The target is protein FAM136A from Xenopus laevis: MAEEHQNRLQNAVDSMVKSLERDNIRKMQGKMFRCSAQCCEDNGASMQQVHHCIERCHTPLAQAQSLVTTELERFQNRLSRCTMNCSDQAKDAFDSGSKEAQVKAQLEGCVIKCAEEHMNLIPSMTKKLKDALAQADK

The starting binder is an antibody Fv: VH: QITLKESGPTLVKPTQTLTLTCTFSGFSMTFTFPGTSWIRQPPGKALEWLASIDQNGYTRNNPSLKSRLTVTKDTSKNQVVLTMTNMDPVDTATYYCARDFFLIVGDGAYDVWGQGTLVTVSS VL: DIQMTQSPSSLSTSVGDRVTITCRASQGVDFELAWYQQKPGKAPKLLIYAFGFRASGVASRFSGSGSGTDFTFTISSLQPEDVATYFCQQYDSTAFTFGQGTKLEIK

A model of the two together, with the target as the first chain:
Amino acid sequence: MAEEHQNRLQNAVDSMVKSLERDNIRKMQGKMFRCSAQCCEDNGASMQQVHHCIERCHTPLAQAQSLVTTELERFQNRLSRCTMNCSDQAKDAFDSGSKEAQVKAQLEGCVIKCAEEHMNLIPSMTKKLKDALAQADK
Amino acid sequence: QITLKESGPTLVKPTQTLTLTCTFSGFSMTFTFPGTSWIRQPPGKALEWLASIDQNGYTRNNPSLKSRLTVTKDTSKNQVVLTMTNMDPVDTATYYCARDFFLIVGDGAYDVWGQGTLVTVSS
Amino acid sequence: DIQMTQSPSSLSTSVGDRVTITCRASQGVDFELAWYQQKPGKAPKLLIYAFGFRASGVASRFSGSGSGTDFTFTISSLQPEDVATYFCQQYDSTAFTFGQGTKLEIK
């Protein structure tokens, strides 16, 4: 039960990441490589000037990757907090003498609810990230 | 769907440092929920937890092995790396990486395992 | 560290029999205990976790029960493909520890 919800949620996140890479990150990576190649064409530039030029070319992609990573870490941490609360409630009920079958049902229902609620956030998170990546591509 | 695979040397001499890499397939480590653990099994013996690294990069090492263990992750390569110093013949074992079942708050029940790699420590 | 003691260490029985394996923790672990199946040359496979939940795809003949310090794993009707070594594992709060294993064979 919970494992199937875990797999669905992971597949949904993976699909979102693949979409962001295909539609946004890959294009930015291409721009970065073309920019870097141009840095190498200045025969009068010092080695330090070429390296600085190349570093500047990498900044937009690095910022975009950081935005995606930060948002996904927040999503993961939010989900972890939700399931930790489920575990704490189950431990409290168990310690209070509730029957194991009741505690088991409570824990499973709570964890599934966490997964479903976070599944429902993926469409808006995808839009937020695509918009942010489009702005960073400037 | 997600798979893990251990890679590294299969023969190590005593006192050398072992480096093992766990590579995830199926989705990016940066965008996964679960922590990763290293577990070993000497031939014919019980499994032993070595170390873990969670989704935030926080690590835990088995206290009986203390400073011999380092776990790091490289999110760009979808890899978790175990380094174990001062290898000894008693460290001969099959080494597994495993994914924590993330809906159990990232703690050490492991729902996906690599195939394992046998590391023999001998001169 | 919490020591996990399994019994029996090995068991030989017939297809269709009920199999019972026990695991005792040296101190309480509430409900944070898992059971794994390991076939020769293969990685362990998670069967049972927390309060006896079955992992996805695990046959209904496998069950787990118990809490605190005493836990039981049961195969209701042994099948030929169940020949394996079975481990318990605690994951409560400290260094995670495994039982020494129970080797199950068919007569």
């Amino acid at each position: 039960m919970a494992e199937e919800h875990q797999n669905r949620l992971q597949n949904a996140v993976d699909s979102m990441v693949k979409s962001l890479e295909r539609d946004n990150i890959r294009k930015m990576q291409g721009k970065m490589f073309r920019c870097s190649a141009q840095c190498c064409e200045d025969n009068g530039a010092s080695m330090q000037q070429v390296h600085h030029c190349i570093e500047r070319c990498h900044t937009p992609l690095a910022q975009a990757q950081s935005l995606v990573t930060t948002e996904l870490e927040r999503f993961q941490n939010r989900l972890s907090r939700c399931t930790m609360n489920c575990s704490d409630q189950a431990k409290d009920a168990f310690d209070s003498g509730s029957k194991e079958a009741q505690v088991k049902a409570q824990l499973e229902g709570c964890v599934i609810k966490c997964a479903e609620e976070h599944m429902n956030l993926i469409p808006s998170m995808t839009k937020k990230l695509k918009d942010a990546l489009a702005q960073a591509d400037k | 769907q997600i798979t893990l695979k251990e890679s590294g040397p299969t023969l190590v001499k005593p006192t050398q440092t072992l480096t093992l890499t766990c590579t995830f397939s199926g989705f990016s480590m940066t965008f996964t929920f679960p922590g990763t653990s290293w577990i070993r099994q000497p031939p014919g013996k019980a499994l032993e937890w070595l170390a873990s690294i969670d989704q935030n990069g926080y690590t835990r090492n088995n206290p009986s092995l203390k400073s011999r263990l380092t776990v790091t992750k490289d999110t760009s390569k979808n890899q978790v790396v175990l380094t174990m110093t001062n290898m000894d013949p008693v460290d001969t074992a099959t080494y597994y990486c495993a994914r924590d079942f993330f809906l159990i708050v990232g703690d050490g029940a492991y729902d996906v395992w690599g195939q394992g790699t046998l590391v023999t420590v001998s001169s | 560290d919490i020591q996990m003691t399994q019994s029996p260490s090995s068991l030989s029985t017939s297809v269709g029999d009920r199999v019972t394996i026990t695991c005792r923790a040296s101190q309480g672990v509430d409900f944070e205990l898992a059971w794994y199946q390991q076939k020769p040359g293969k990685a362990p496979k998670l069967l049972i976790y927390a309060f006896g939940f079955r992992a996805s795809g695990v046959a209904s003949r496998f069950s787990g029960s118990g809490s605190g310090t005493d836990f039981t794993f049961t195969i209701s009707s042994l099948q030929p493909e169940d020949v394996a070594t079975y481990f318990c594992q605690q994951y409560d709060s400290t260094a995670f520890t495994f039982g020494q294993g129970t080797k199950l064979e068919i007569k």

The site is largely helical. VH meets a hydrophobic patch around target Val17, Val68 and Leu72, while VL covers Phe94 and charged residues including Lys91, Lys104 and Glu108. Binder residues always carry VH or VL here, and unprefixed residues belong to the target. Numbering is sequential along each chain. All structures and binding effects below are computed, and none has been measured in a laboratory.

The first candidate carries VL Ala55→Tyr and VL Ser56→Lys in CDR-L2. The alanine only grazes Glu3, while the serine rests against it and makes a backbone hydrogen bond. Predicted binding is essentially unchanged, so the starting design remains the parent, the best design so far. The lysine forms salt bridges with Glu3 and Glu4, the tyrosine adds little, and the pose shifts. Exposed salt bridges may barely repay the cost of shedding water.

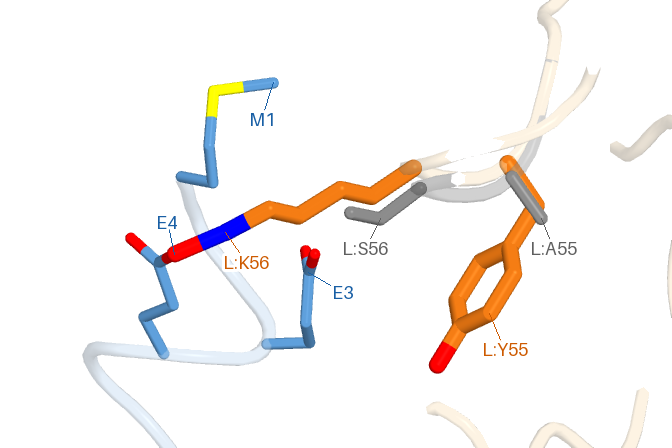
VL Ser56→Lys and VL Ala55→Tyr near Met1, Glu3 and Glu4, with the old binder laid onto the new pose (old side chains gray, new ones orange, target residues blue). Dashes in these pictures mark polar contacts in a single prediction; the discussion ignores those that don't recur across predictions.

The next candidate pairs VH Phe102→Thr in CDR-H3 with VL Phe53→Tyr in CDR-L2. The VH ring lies against Gln6, Gln10 and Leu79, and the VL ring against Lys104 and Glu108. The result is a large predicted loss, and the parent stays. No reliable pose emerges, so lost aromatic packing is only a plausible explanation.

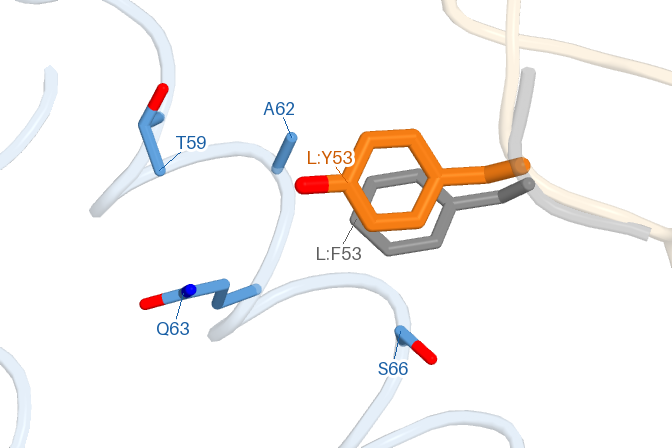
VL Phe53→Tyr with Thr59, Ala62, Gln63 and Ser66, the old binder overlaid on the new pose.

VH Phe102→Gly and VL Phe53→Lys replace the same two rings. This pair is predicted to destabilize the complex greatly and is dropped. Again the binder cannot be placed with confidence. At least one ring probably anchors the interface, but these paired mutations cannot say which.

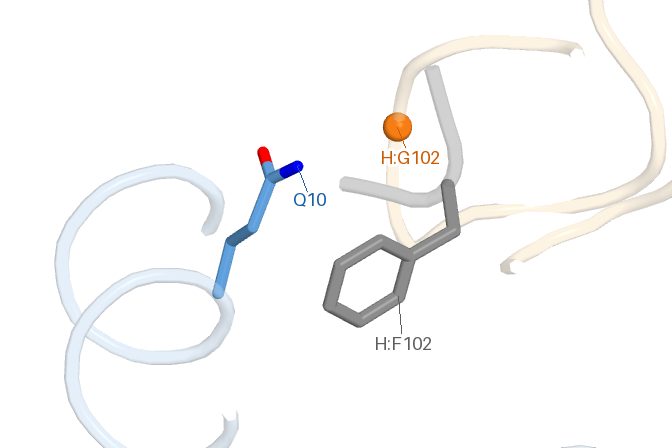
VH Phe102→Gly with Gln10, the old binder overlaid on the new pose.

VH Asn56→Arg in CDR-H2 comes with VL Asp30→Ser in CDR-L1. The asparagine hydrogen-bonds to Asn77, and the aspartate sits close to Asp95. This candidate is a better predicted binder and becomes the parent. The serine settles against Phe94, neighboring VL Glu32 gains a hydrogen bond to Ser87, and the arginine hardly reaches Asn77. Relief of repulsion between the two aspartates is the likeliest reason, although neither mutation is tested alone.

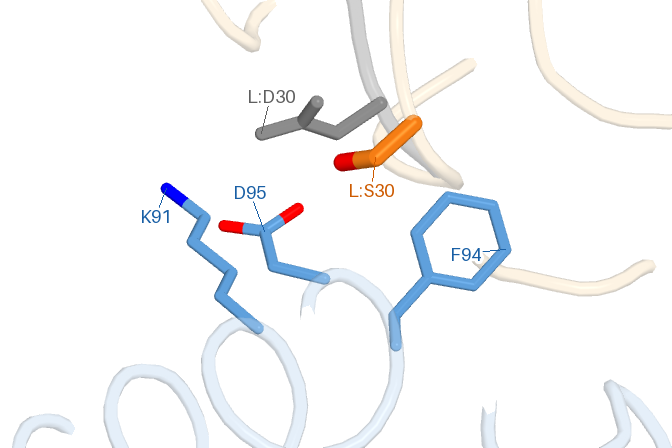
VL Asp30→Ser beside Lys91, Phe94 and Asp95.

On this parent come VH Thr32→Ser in CDR-H1 and VH Ile104→Leu in CDR-H3. The threonine has no consistent partner here, while the isoleucine touches Val111. Together the mutations give a predicted loss, and the parent is retained. The serine hydrogen-bonds to Gln76, but the leucine leaves Val111 and merely brushes Leu107, and VH Leu103 loses Leu79. The new polar contact may not make up for looser packing.

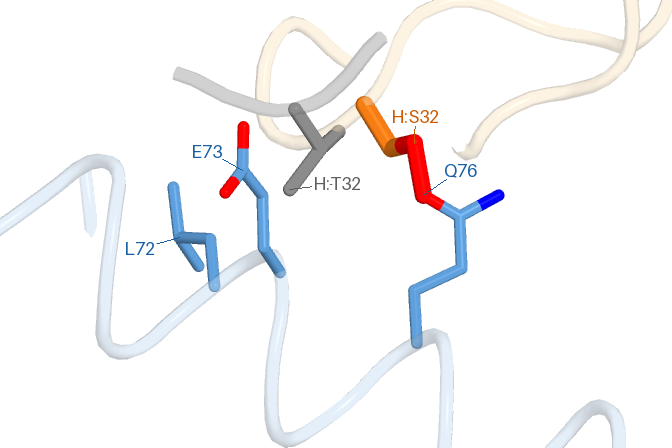
VH Thr32→Ser near Leu72, Glu73 and Gln76.

Another candidate combines VH Gln55→His in CDR-H2 with VL Ser56→Thr. In the parent, the glutamine hydrogen-bonds to Ser80, and the serine touches Glu3 and bonds to Asn7. The prediction is neutral, and neither mutation is kept. The histidine lies against Gln76 and bonds to Asn77, while the threonine bonds to Glu3. This looks like an even exchange of polar contacts.

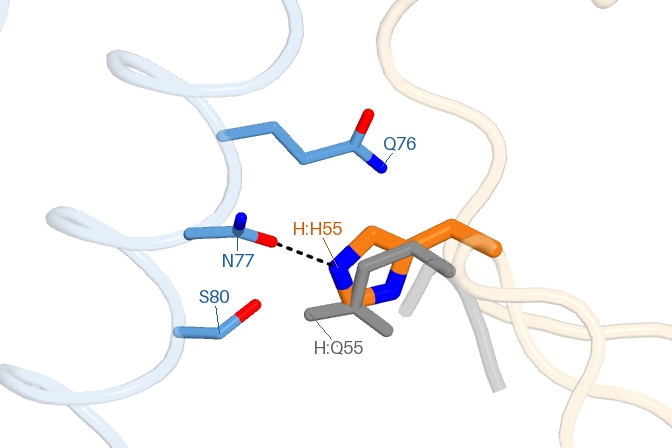
VH Gln55→His with Gln76, Asn77 and Ser80.

Four mutations then arrive together: VH Met29→Thr, VH Arg56→Phe, VH Leu103→Ile and VL Ser30→Phe. The CDR-H1 methionine skims Gln10 and the arginine skims Asn77; the leucine contacts Gln6 and Leu79, and the serine Phe94. The set is predicted to destabilize the complex and is discarded. In a shifted pose, the threonine bonds to Asp14, the isoleucine trades Gln6 for Gln76 and Ser80, and both new rings find target surface. Meanwhile VL Phe31 loses Ala90 and Lys91, so the added contacts may come at the expense of the existing fit.

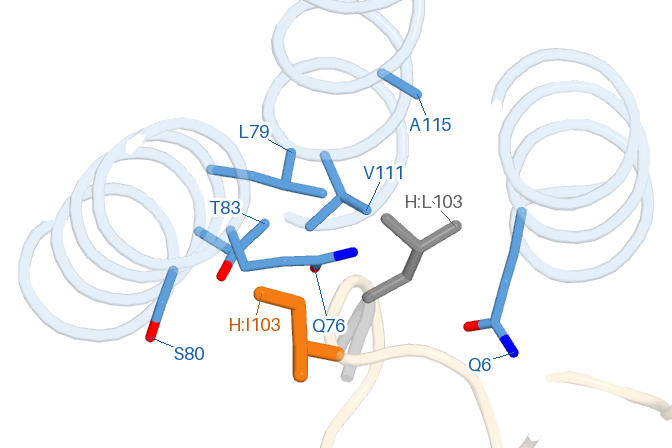
VH Leu103→Ile among Gln6, Gln76, Leu79, Ser80 and Thr83.

VH Ile104→Leu returns, now with VL Phe31→Ile in CDR-L1. The original VH side chain rests on Val111, and the VL ring on Ala90, Lys91 and Leu107. The pair is predicted to stabilize the complex, and both mutations enter the parent. VL Ile31 fits against Ala90, Lys91 and Phe94, VL Ser30 now hydrogen-bonds to Asp95, and the VL Gly52 backbone bonds to Lys104. The leucine scarcely meets Val111 and also appeared in a poorer candidate, which suggests, without proving, that the smaller VL side chain helps its loop seat better.

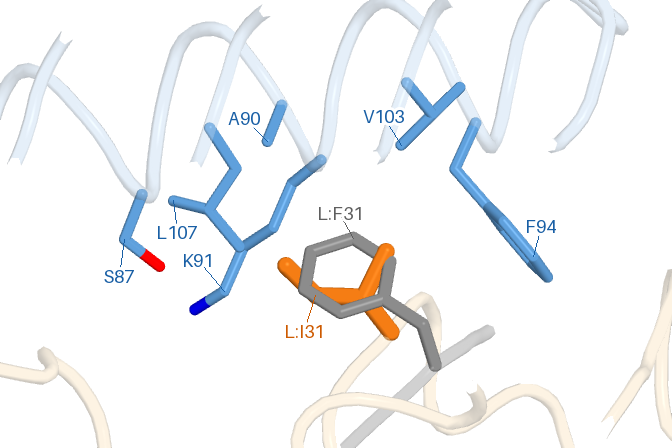
VL Phe31→Ile with Ser87, Ala90, Lys91, Phe94, Val103 and Leu107.

Next are VH Leu103→Gln and VL Ala55→Arg. The leucine lies against Gln6 and Leu79, with backbone hydrogen bonds to Gln6 and Thr83, and the alanine just reaches Glu3. Predicted binding holds level, leaving the parent in place. The glutamine keeps Leu79 and adds hydrogen bonds to Ser80 and the Gln76 backbone, while the arginine forms a salt bridge with Glu3. Desolvating these polar groups may cost about what their bonds return.

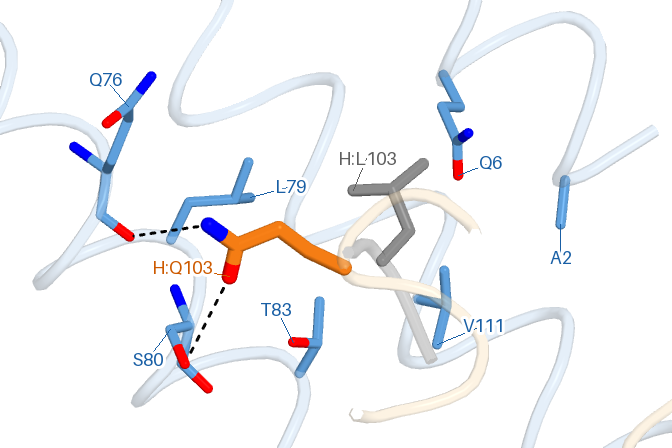
VH Leu103→Gln among Gln6, Gln76, Leu79, Ser80 and Thr83.

VL Ala55→Arg is also tried with VL Glu32→Asp in CDR-L1. The alanine still grazes Glu3, and the glutamate both lies along Lys91 and pairs with its charge. There is no clear predicted change, so the parent stands. Both new residues form salt bridges, but the shorter aspartate gives up the packing against Lys91, and VH Phe31 moves to other partners. Gains and losses may cancel.

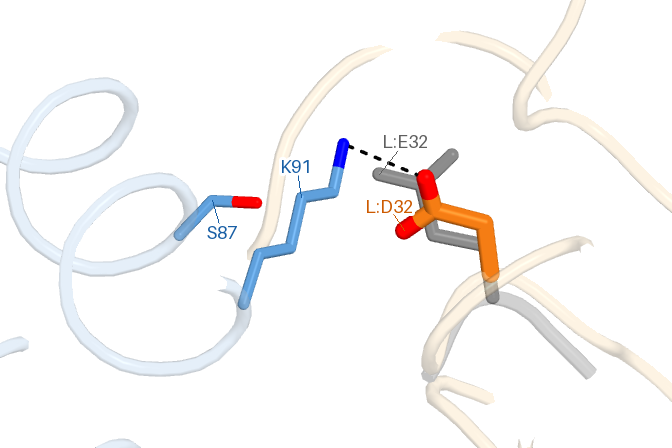
VL Glu32→Asp beside Ser87 and Lys91.

VH Asp100→Thr and VH Gly106→Ile alter two CDR-H3 residues that have no stable contact with the target. This candidate is a poorer predicted binder and is set aside. The isoleucine reaches Met84, the threonine remains unengaged, and contacts elsewhere reshuffle. These changes do not clearly explain the loss; a disturbed loop shape is one possibility.

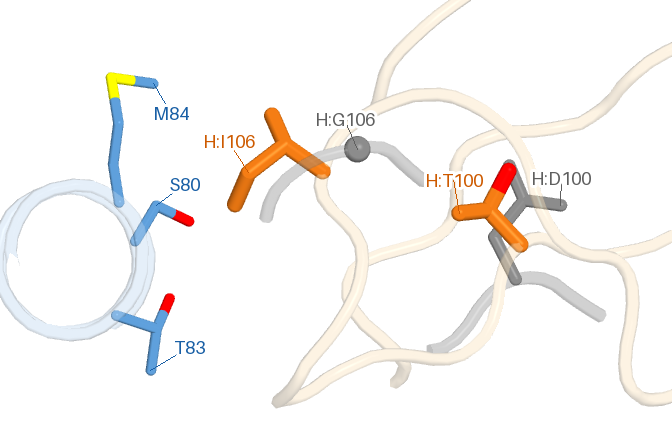
VH Gly106→Ile and VH Asp100→Thr with Ser80, Thr83 and Met84.

The following candidate joins VH Arg99→Asn in CDR-H3 to VL Phe53→Lys. The arginine makes glancing contact with Gln6, while the ring spans Lys104, Leu107 and Glu108. A large predicted loss follows, and the parent is unchanged. The lysine forms a salt bridge with Glu108 but abandons Lys104 and Leu107, and the asparagine finds no lasting partner. A charge pair probably cannot replace a ring lying across the nonpolar parts of these side chains, though the arginine may also have supported its own loop.

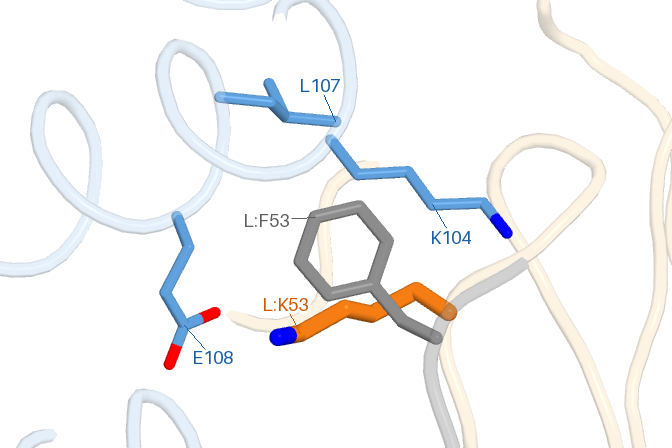
VL Phe53→Lys with Lys104, Leu107 and Glu108.

VH Thr30→Ile, VH Gln55→Arg, VL Ala55→Arg and VL Ala95→Pro are made together. The CDR-H1 threonine lightly touches Thr69, the glutamine Gln76 and Asn77, and VL Ala55 Glu3; VL Ala95 in CDR-L3 has no regular target partner. The combination brings a predicted gain and becomes the parent. VH Arg55 lies along Gln76 and Asn77 and hydrogen-bonds to the latter, and VL Arg55 pairs with Glu3. The isoleucine and proline add no contacts. Since the same salt bridge appeared in neutral candidates, the VH arginine or an indirect effect on loop shape may make the difference.

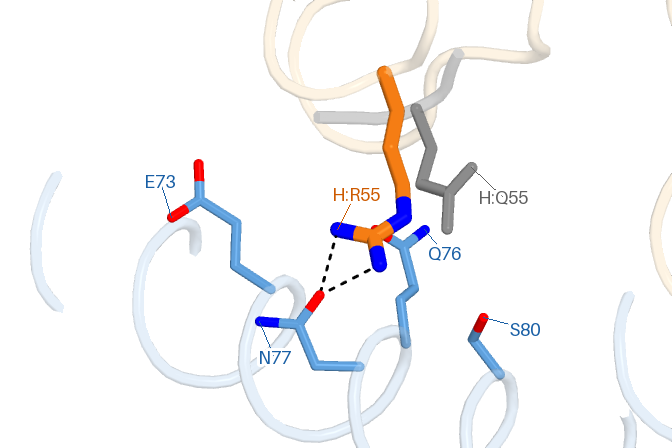
VH Gln55→Arg with Glu73, Gln76, Asn77 and Ser80.

VH Phe31→Thr in CDR-H1 is paired with VL Gly52→Ser in CDR-L2. The ring covers Val17, Val68 and Leu72, and the glycine backbone bonds to Lys104. The complex is predicted to be about as stable as before, and the parent is kept. The threonine retains Val17 and hydrogen-bonds to Asp14, while the serine preserves the backbone bond and leans on Lys104. VH Phe33 takes over Leu72, which may compensate for the missing ring.

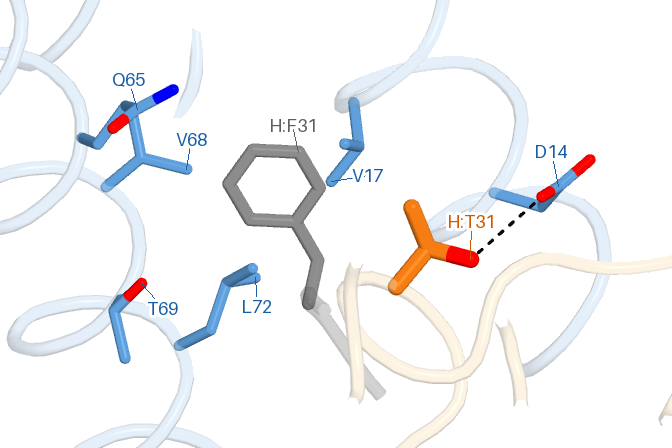
VH Phe31→Thr with Asp14, Val17, Gln65, Val68, Thr69 and Leu72.

The best design overall carries VH Thr30→Ile, VH Gln55→Arg, VH Asn56→Arg, VH Ile104→Leu, VL Asp30→Ser, VL Phe31→Ile, VL Ala55→Arg and VL Ala95→Pro. It is a far better predicted binder than the start, with an interface modelled at moderate confidence.

Its sequence is: VH: QITLKESGPTLVKPTQTLTLTCTFSGFSMIFTFPGTSWIRQPPGKALEWLASIDRRGYTRNNPSLKSRLTVTKDTSKNQVVLTMTNMDPVDTATYYCARDFFLLVGDGAYDVWGQGTLVTVSS VL: DIQMTQSPSSLSTSVGDRVTITCRASQGVSIELAWYQQKPGKAPKLLIYAFGFRRSGVASRFSGSGSGTDFTFTISSLQPEDVATYFCQQYDSTPFTFGQGTKLEIK

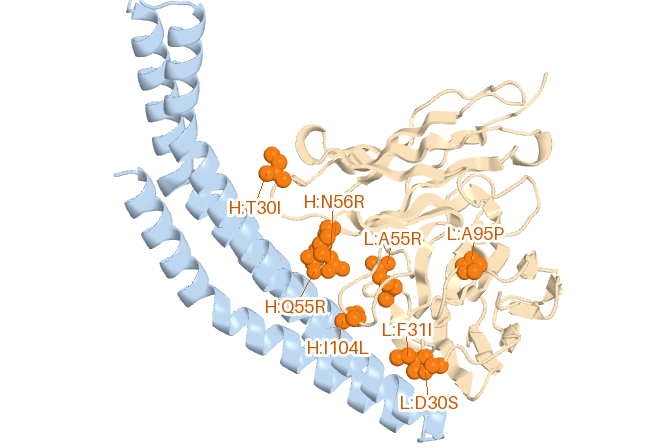
The whole final complex, with the target pale blue, the binder pale orange and side chains that differ from the start as orange spheres.

Against this target, the predictions favor nonpolar packing along the helix from Ala90 to Val111, supplied by VL Ile31, VL Phe51, VL Phe53 and VH Leu104. Around that core they favor a small neutral residue at VL position 30, near Asp95, and an acid at VL position 32, facing Lys91. Arginines at VH position 55, against Gln76 and Asn77, and VL position 55, against Glu3, belong to a favored combination, although their separate contributions are unknown. VH Phe31 covers the Val17 patch, but threonine appears tolerated there.

The predictions argue against replacing VL Phe53 or VH Phe102, since every candidate that does so suffers a large loss, albeit always with two mutations at once. They also suggest avoiding negative charge beside Asp95, and treating CDR-H3 positions cautiously even when they do not touch the target. An extra salt bridge or hydrogen bond often brings no predicted gain, so it is a poor reason to give up existing packing.